Interviewer: What is the target, and where does the binder sit?

Designer: It is subunit 11 of Mediator, the complex that helps regulate RNA polymerase II transcription, from Geotrichum candidum. A 66-residue helical minibinder lies against its helices, on a largely hydrophobic surface with charged edges. Every structure and binding outcome here comes from computation, and none has been measured.

Interviewer: The target sequence is MAIEDVEKRLSALHELDKKIIQLLETASASINHLKAGKTAPDMLASQQAREKFSTAVAQYYRTLEDVTVGVRREILLLNNVSKDKVLPISIVPKAEWVGHVKEEETWREVDALLEKSD

The starting binder is MSEEAKKFLEALKNGEDLSLEELVDGLAAVLLDMIKEIDASEEDIEIFKKGYERTKELVKEMEEAS

Modelled complex:
Amino acid sequence: MAIEDVEKRLSALHELDKKIIQLLETASASINHLKAGKTAPDMLASQQAREKFSTAVAQYYRTLEDVTVGVRREILLLNNVSKDKVLPISIVPKAEWVGHVKEEETWREVDALLEKSD
Amino acid sequence: MSEEAKKFLEALKNGEDLSLEELVDGLAAVLLDMIKEIDASEEDIEIFKKGYERTKELVKEMEEAS
């Protein structure tokens, strides 16, 4: 197994982690559109919010399918590279994710969801 | 937010290993809690439940194909 193949697998896992966070963002956006429709001041605003809701839901499901297929593919490829047991999927690389500035904005959405549960 | 959803989000934040089924179930739990928070109609809730059920079917089909 070439080093380049290992790097490709790690990069693919990293992109899947980003998409998983994107799922949470898209779900939040869908909910916000639905909420806007419920509080809309008139029928036109309500209809526009429902259209945005439908679009966001479609995007959510497309991303969800991509993640599901991609995760399964990476499990199979890792089994082929490693002769050990099937490794559990690591959704987020440990400390390296915490240090990336652009990804901090994504994690703020997760923190906001956790704070709302209080 | 349910304890299941909180545990899942903390697992994501901490980079804990998750199986494919745990991932799918956790995403569904978070989504359901968010929908309940805004008192969404049963019709809107059903849209999201269909997505969850379709994803569970996809996972099973991929396991059977291997």

What does the binder mutation D17P do?

Designer: Loop residue D17 rests against target P88. The variant outperforms the start in silico and is kept. Proline makes no steady target contact here, so the gain may come from stiffening the loop.

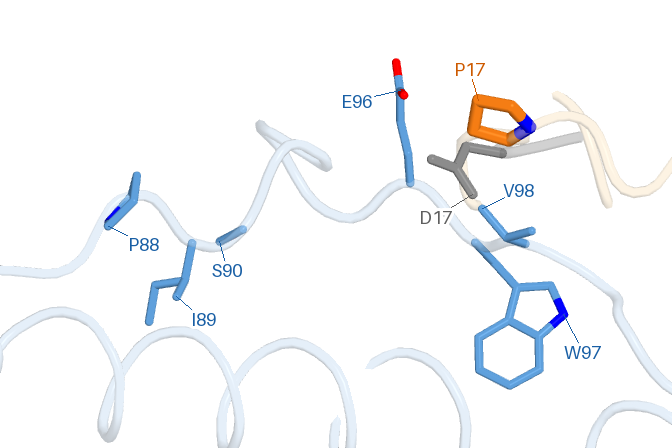
D17P near target P88 and W97, with the old side chain gray, the new one orange and target residues blue. The close-ups each come from a single predicted structure, whose polar contacts are dashed; the text follows the consensus of the predictions, so the two can differ.

Interviewer: What about K13R/F48H?

Designer: K13, in the first helix, lies against target W107 and forms a salt bridge with target D111. F48, in the third, touches target Y61. The pair is predicted to boost binding and is carried forward. Arginine preserves lysine's contacts, while histidine stays against Y61 and adds a hydrogen bond to it. That bond may help, but neither mutation can be credited alone.

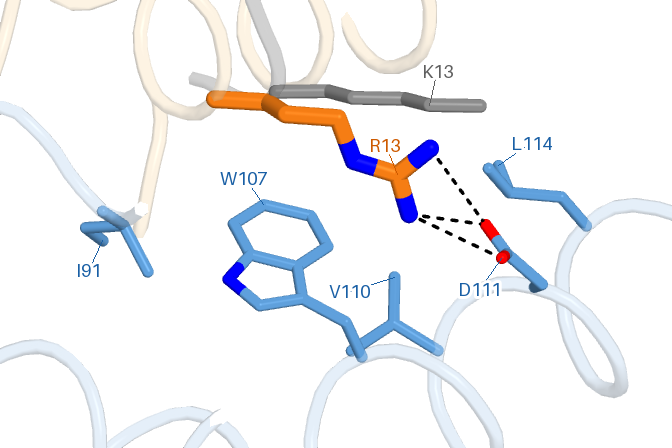
K13R beside target W107 and D111.

Interviewer: And D44Q?

Designer: D44, in the third helix, contacts target L34 and F53 and pairs with target R50. This mutation is predicted to be strongly deleterious and is dropped. No reliable bound arrangement emerges. Glutamine is longer and uncharged, so it may fit poorly where a small acid faces arginine.

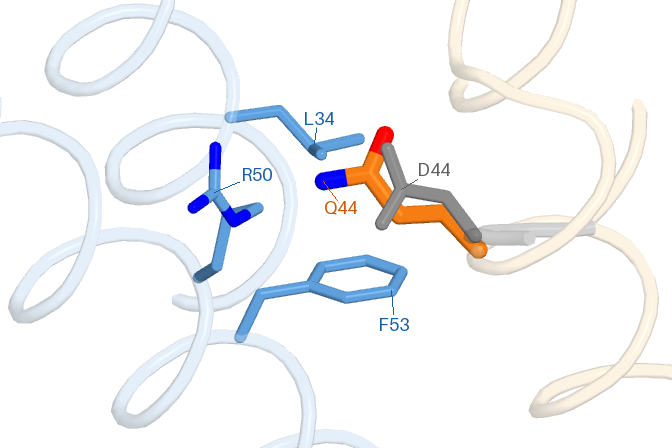
D44Q with target L34, R50 and F53.

Interviewer: How does L27F fare?

Designer: L27, in the middle helix, touches target L23 and L64 and hydrogen-bonds to target Y60 through a backbone atom. The variant is predicted to bind more tightly and becomes the best design so far. Phenylalanine retains those interactions and also presses against target I20 and Y60. The larger ring probably fills this hydrophobic space more completely.

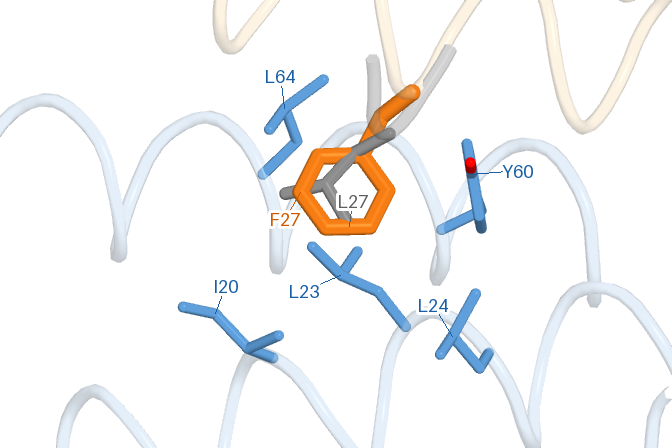
L27F among target I20, L23, Y60 and L64.

Interviewer: What happens with L23V/A40L?

Designer: The binder's L23, in the middle helix, leans on target W97, while loop residue A40 grazes target L34. The pair is expected to reduce affinity sharply and is discarded. Valine loses W97 and only brushes target L64, and the new leucine gains little. The backbone hydrogen bond between binder I38 and target K38 also goes. Valine may be too short, though either mutation could be responsible.

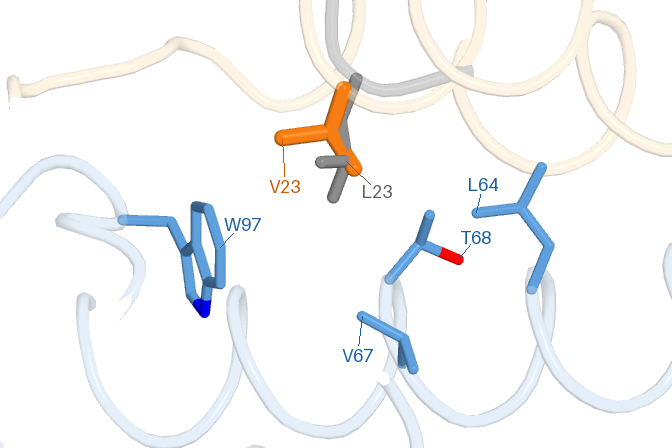
L23V with target L64 and W97.

Interviewer: And E16R/S41H?

Designer: Both sit in loops, E16 just reaching target W97 and G99, and S41 just reaching target R50. This variant underperforms badly in silico and is set aside. Its placement is too uncertain to read contacts from, and the faint original ones don't explain the loss.

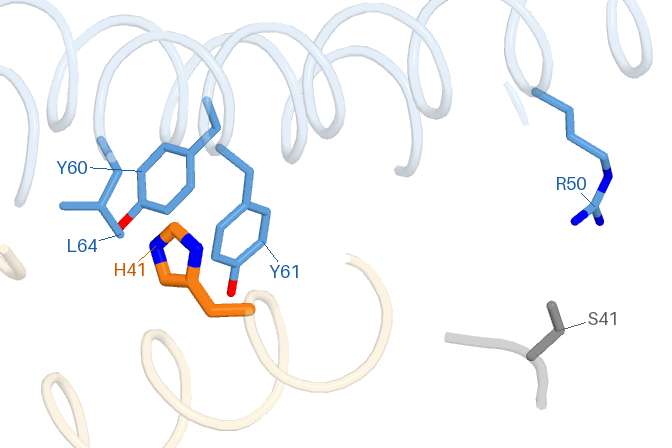
S41H overlaid on the earlier design's pose, with target R50, Y60 and Y61.

Interviewer: What do the predictions say about D44K/L58A?

Designer: D44 has its salt bridge to target R50, and L58, further along the third helix, rests on target E65. The pair is predicted to diminish binding greatly and is dropped. The complex cannot be modelled with confidence. Lysine could repel R50, and alanine offers less packing surface. The result fits the loss with D44Q, though L58A may contribute.

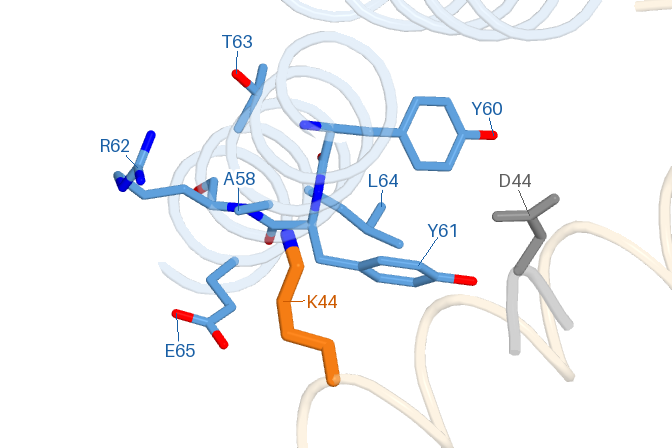
D44K overlaid on the earlier design's pose, with target Y61, R62 and E65.

Interviewer: How about I38N/M62L?

Designer: I38 ends the middle helix against target I31, L34 and K35, with a backbone hydrogen bond to target K38. M62, late in the third helix, meets target T68, V69 and R72. Together the mutations are expected to enhance affinity, and both are kept. Asparagine only skims its neighbors, leucine preserves methionine's contacts, and binder D39 now lies against K38. Leucine's lower flexibility might help, but the contacts don't show which mutation matters.

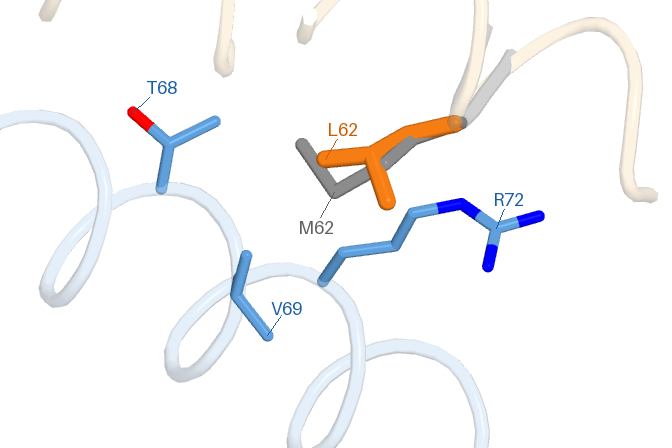
M62L against target T68, V69 and R72.

Interviewer: What does L18F do?

Designer: Loop residue L18 shares a backbone-to-backbone hydrogen bond with target W97. The mutation is predicted to be neutral, so leucine stays. Phenylalanine loses that bond and only grazes target V86, L87 and I89, suggesting that this loop has some freedom in how it lies.

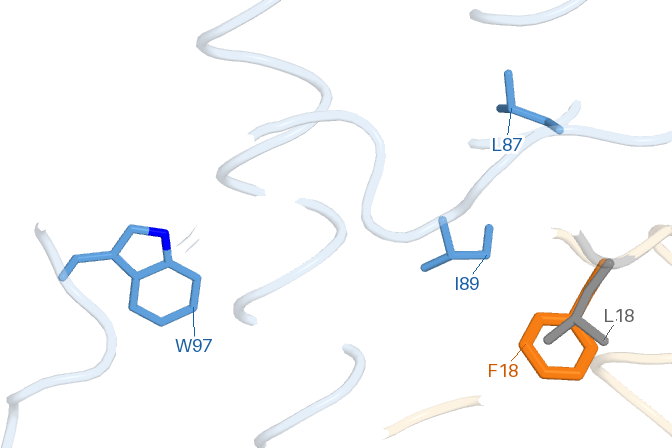
L18F near target L87, I89 and W97.

Interviewer: And N38Y?

Designer: N38 lightly touches target I31, L34, K35 and K38. The variant is predicted to bind more weakly and is not retained. Tyrosine packs against target I31, K35, L113 and K116, while binder V24 loses target L64 and binder D39 loses its packing against K38. The bulky ring may gain its contacts by disturbing the fit elsewhere.

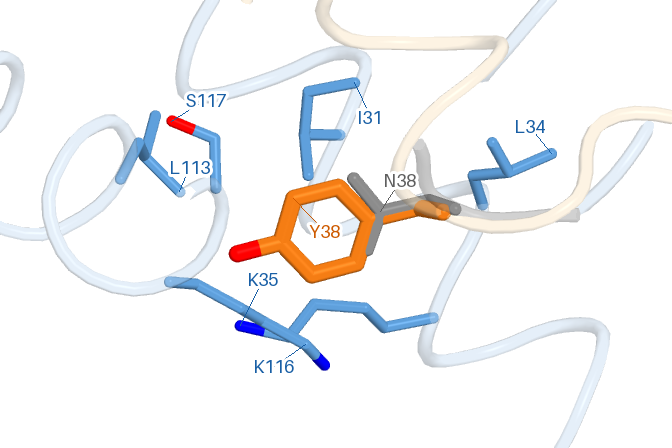
N38Y among target I31, K35, L113 and K116.

Interviewer: What about R13F/G51V?

Designer: R13 holds target W107 and D111, and G51, in the third helix, only just meets target Y61. The pair is predicted to be highly deleterious and is discarded. Phenylalanine gives up the salt bridge and contacts target L24 and W97 instead. Valine presses on Y61, and binder L12 loses W107. Either the missing charge or crowding where glycine left room could account for it.

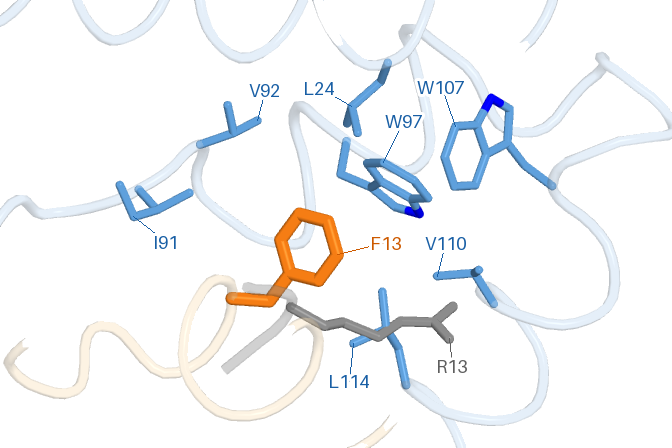
R13F with target L24, W97 and W107.

Interviewer: How does A28S compare?

Designer: The binder's A28, in the middle helix, brushes target Y60 and Y61. The variant performs about the same in silico, so alanine remains. Serine hydrogen-bonds to Y61, but that may only repay the cost of taking its hydroxyl out of water.

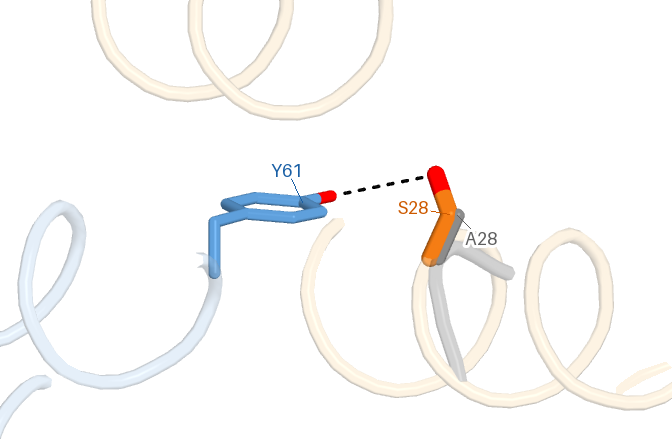
A28S beside target Y61.

Interviewer: And R13K/L23M?

Designer: R13 engages target W107 and D111, and the binder's L23 touches target W97. Little change in affinity is expected, and the pair is not adopted. Lysine keeps arginine's partners, while methionine contacts target V67 and T68 instead of W97. Position 13 seems to accept either positive residue, and position 23 another long hydrophobic one, unless opposing effects cancel.

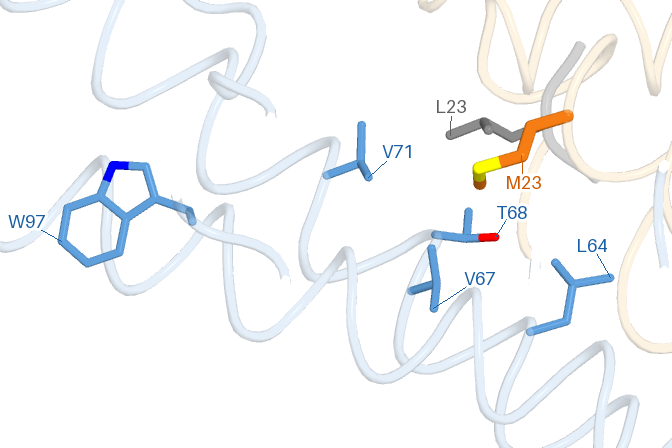
L23M with target V67, T68 and W97.

Interviewer: What comes of P17H/Y52V?

Designer: In the best design so far, P17 touches target E96, and Y52, in the third helix, lies against target Y61. The variant underperforms in silico and is dropped. Histidine finds no stable partner. Valine still reaches Y61, but binder H48 stops packing against it. A looser loop would fit the earlier gain from proline, although valine, which favors helices poorly, may share responsibility.

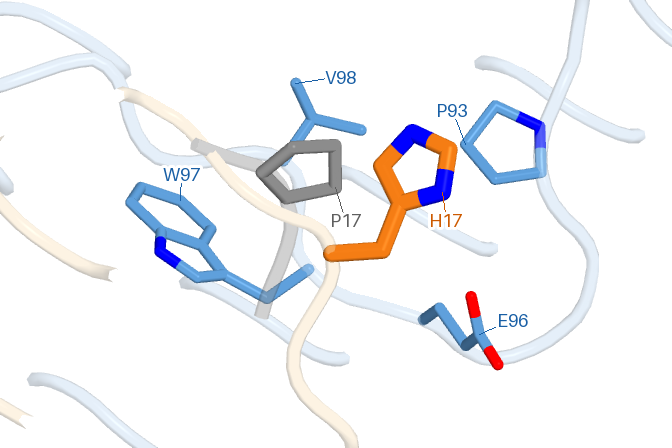
P17H near target E96 and W97.

Interviewer: And I35L/Y52R?

Designer: I35, in the middle helix, sits against target I31 and F53, and Y52 against target Y61. The pair is predicted to leave binding essentially unchanged and is not kept. Both replacements retain those partners. Leucine supplies similar hydrophobic bulk, and arginine's long side chain can apparently stand in for a ring beside Y61.

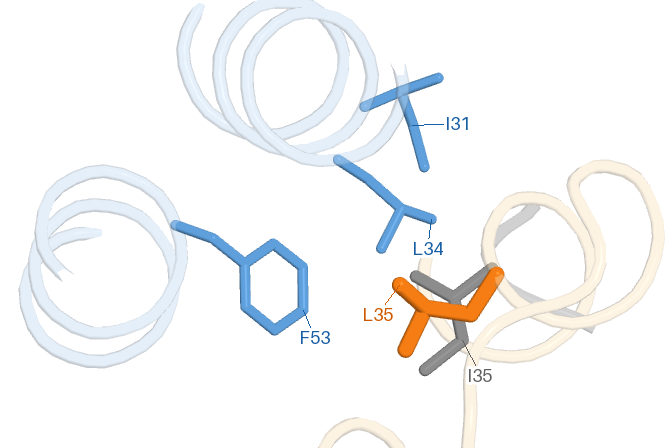
I35L against target I31 and F53.

Interviewer: What does H48N do?

Designer: H48 both touches and hydrogen-bonds to target Y61. The mutation is predicted to be neutral, and histidine stays. Asparagine makes both interactions, so a ring seems unnecessary. The salt bridge from binder D44 to target R50 also disappears, which cautions against explaining D44's sensitivity by that bridge alone.

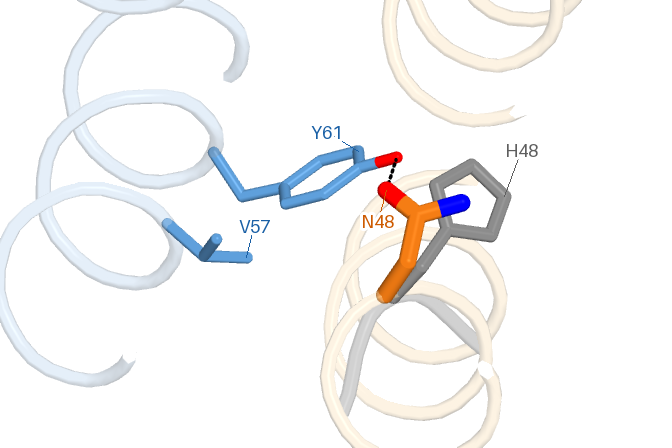
H48N with target V57 and Y61.

Interviewer: And Y52I/L58N?

Designer: Y52 rests on target Y61, and L58 on target E65. The variant is predicted to bind far more weakly and is discarded. Isoleucine keeps Y61 and asparagine adds a hydrogen bond to E65, but binder I47 loses target F53 and S54. Both residues favor helices less than leucine does, so the third helix may be unsettled, though their effects cannot be separated.

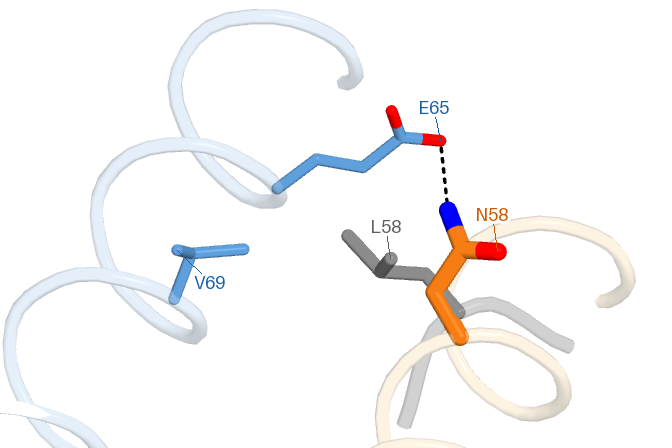
L58N beside target E65 and V69.

Interviewer: Which design is best overall?

Designer: The one carrying K13R/D17P/L27F/I38N/F48H/M62L. It far outperforms the start in silico, with a confidently predicted interface.

Its sequence is MSEEAKKFLEALRNGEPLSLEELVDGFAAVLLDMIKENDASEEDIEIHKKGYERTKELVKELEEAS

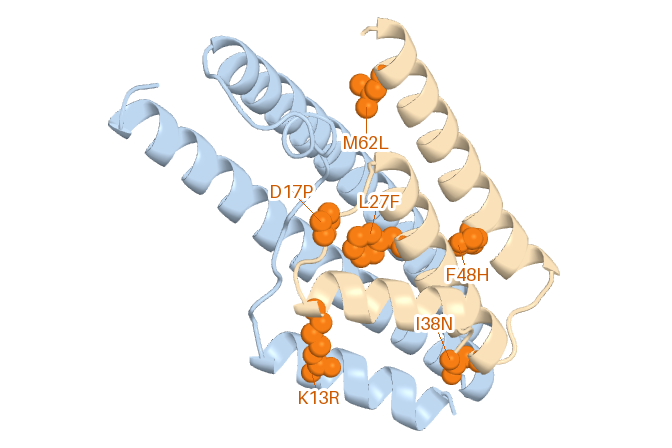
The final complex, with the target pale blue, the binder pale orange and side chains that differ from the start as orange spheres.

Interviewer: So what does this target want from a binder?

Designer: The predictions favor a hydrophobic middle helix, with binder F27 against target L23, L24, Y60 and L64, supported by binder L20, L31, M34 and I35. A long hydrophobic side chain suits binder position 23, and leucine suits 58 and 62. Around that core, they favor a positive residue at binder position 13 for target W107 and D111, aspartate at 44 near target R50, a hydrogen-bonding side chain at 48 for target Y61, and proline at loop position 17.

They disfavor replacing binder D44 or putting tyrosine at 38. Valine at 23, 51 or 52, isoleucine at 52, phenylalanine at 13 and alanine or asparagine at 58 also deserve caution, though each appears only in a paired variant, as do the E16R/S41H loop mutations. An added contact or hydrogen bond does not by itself improve predicted binding.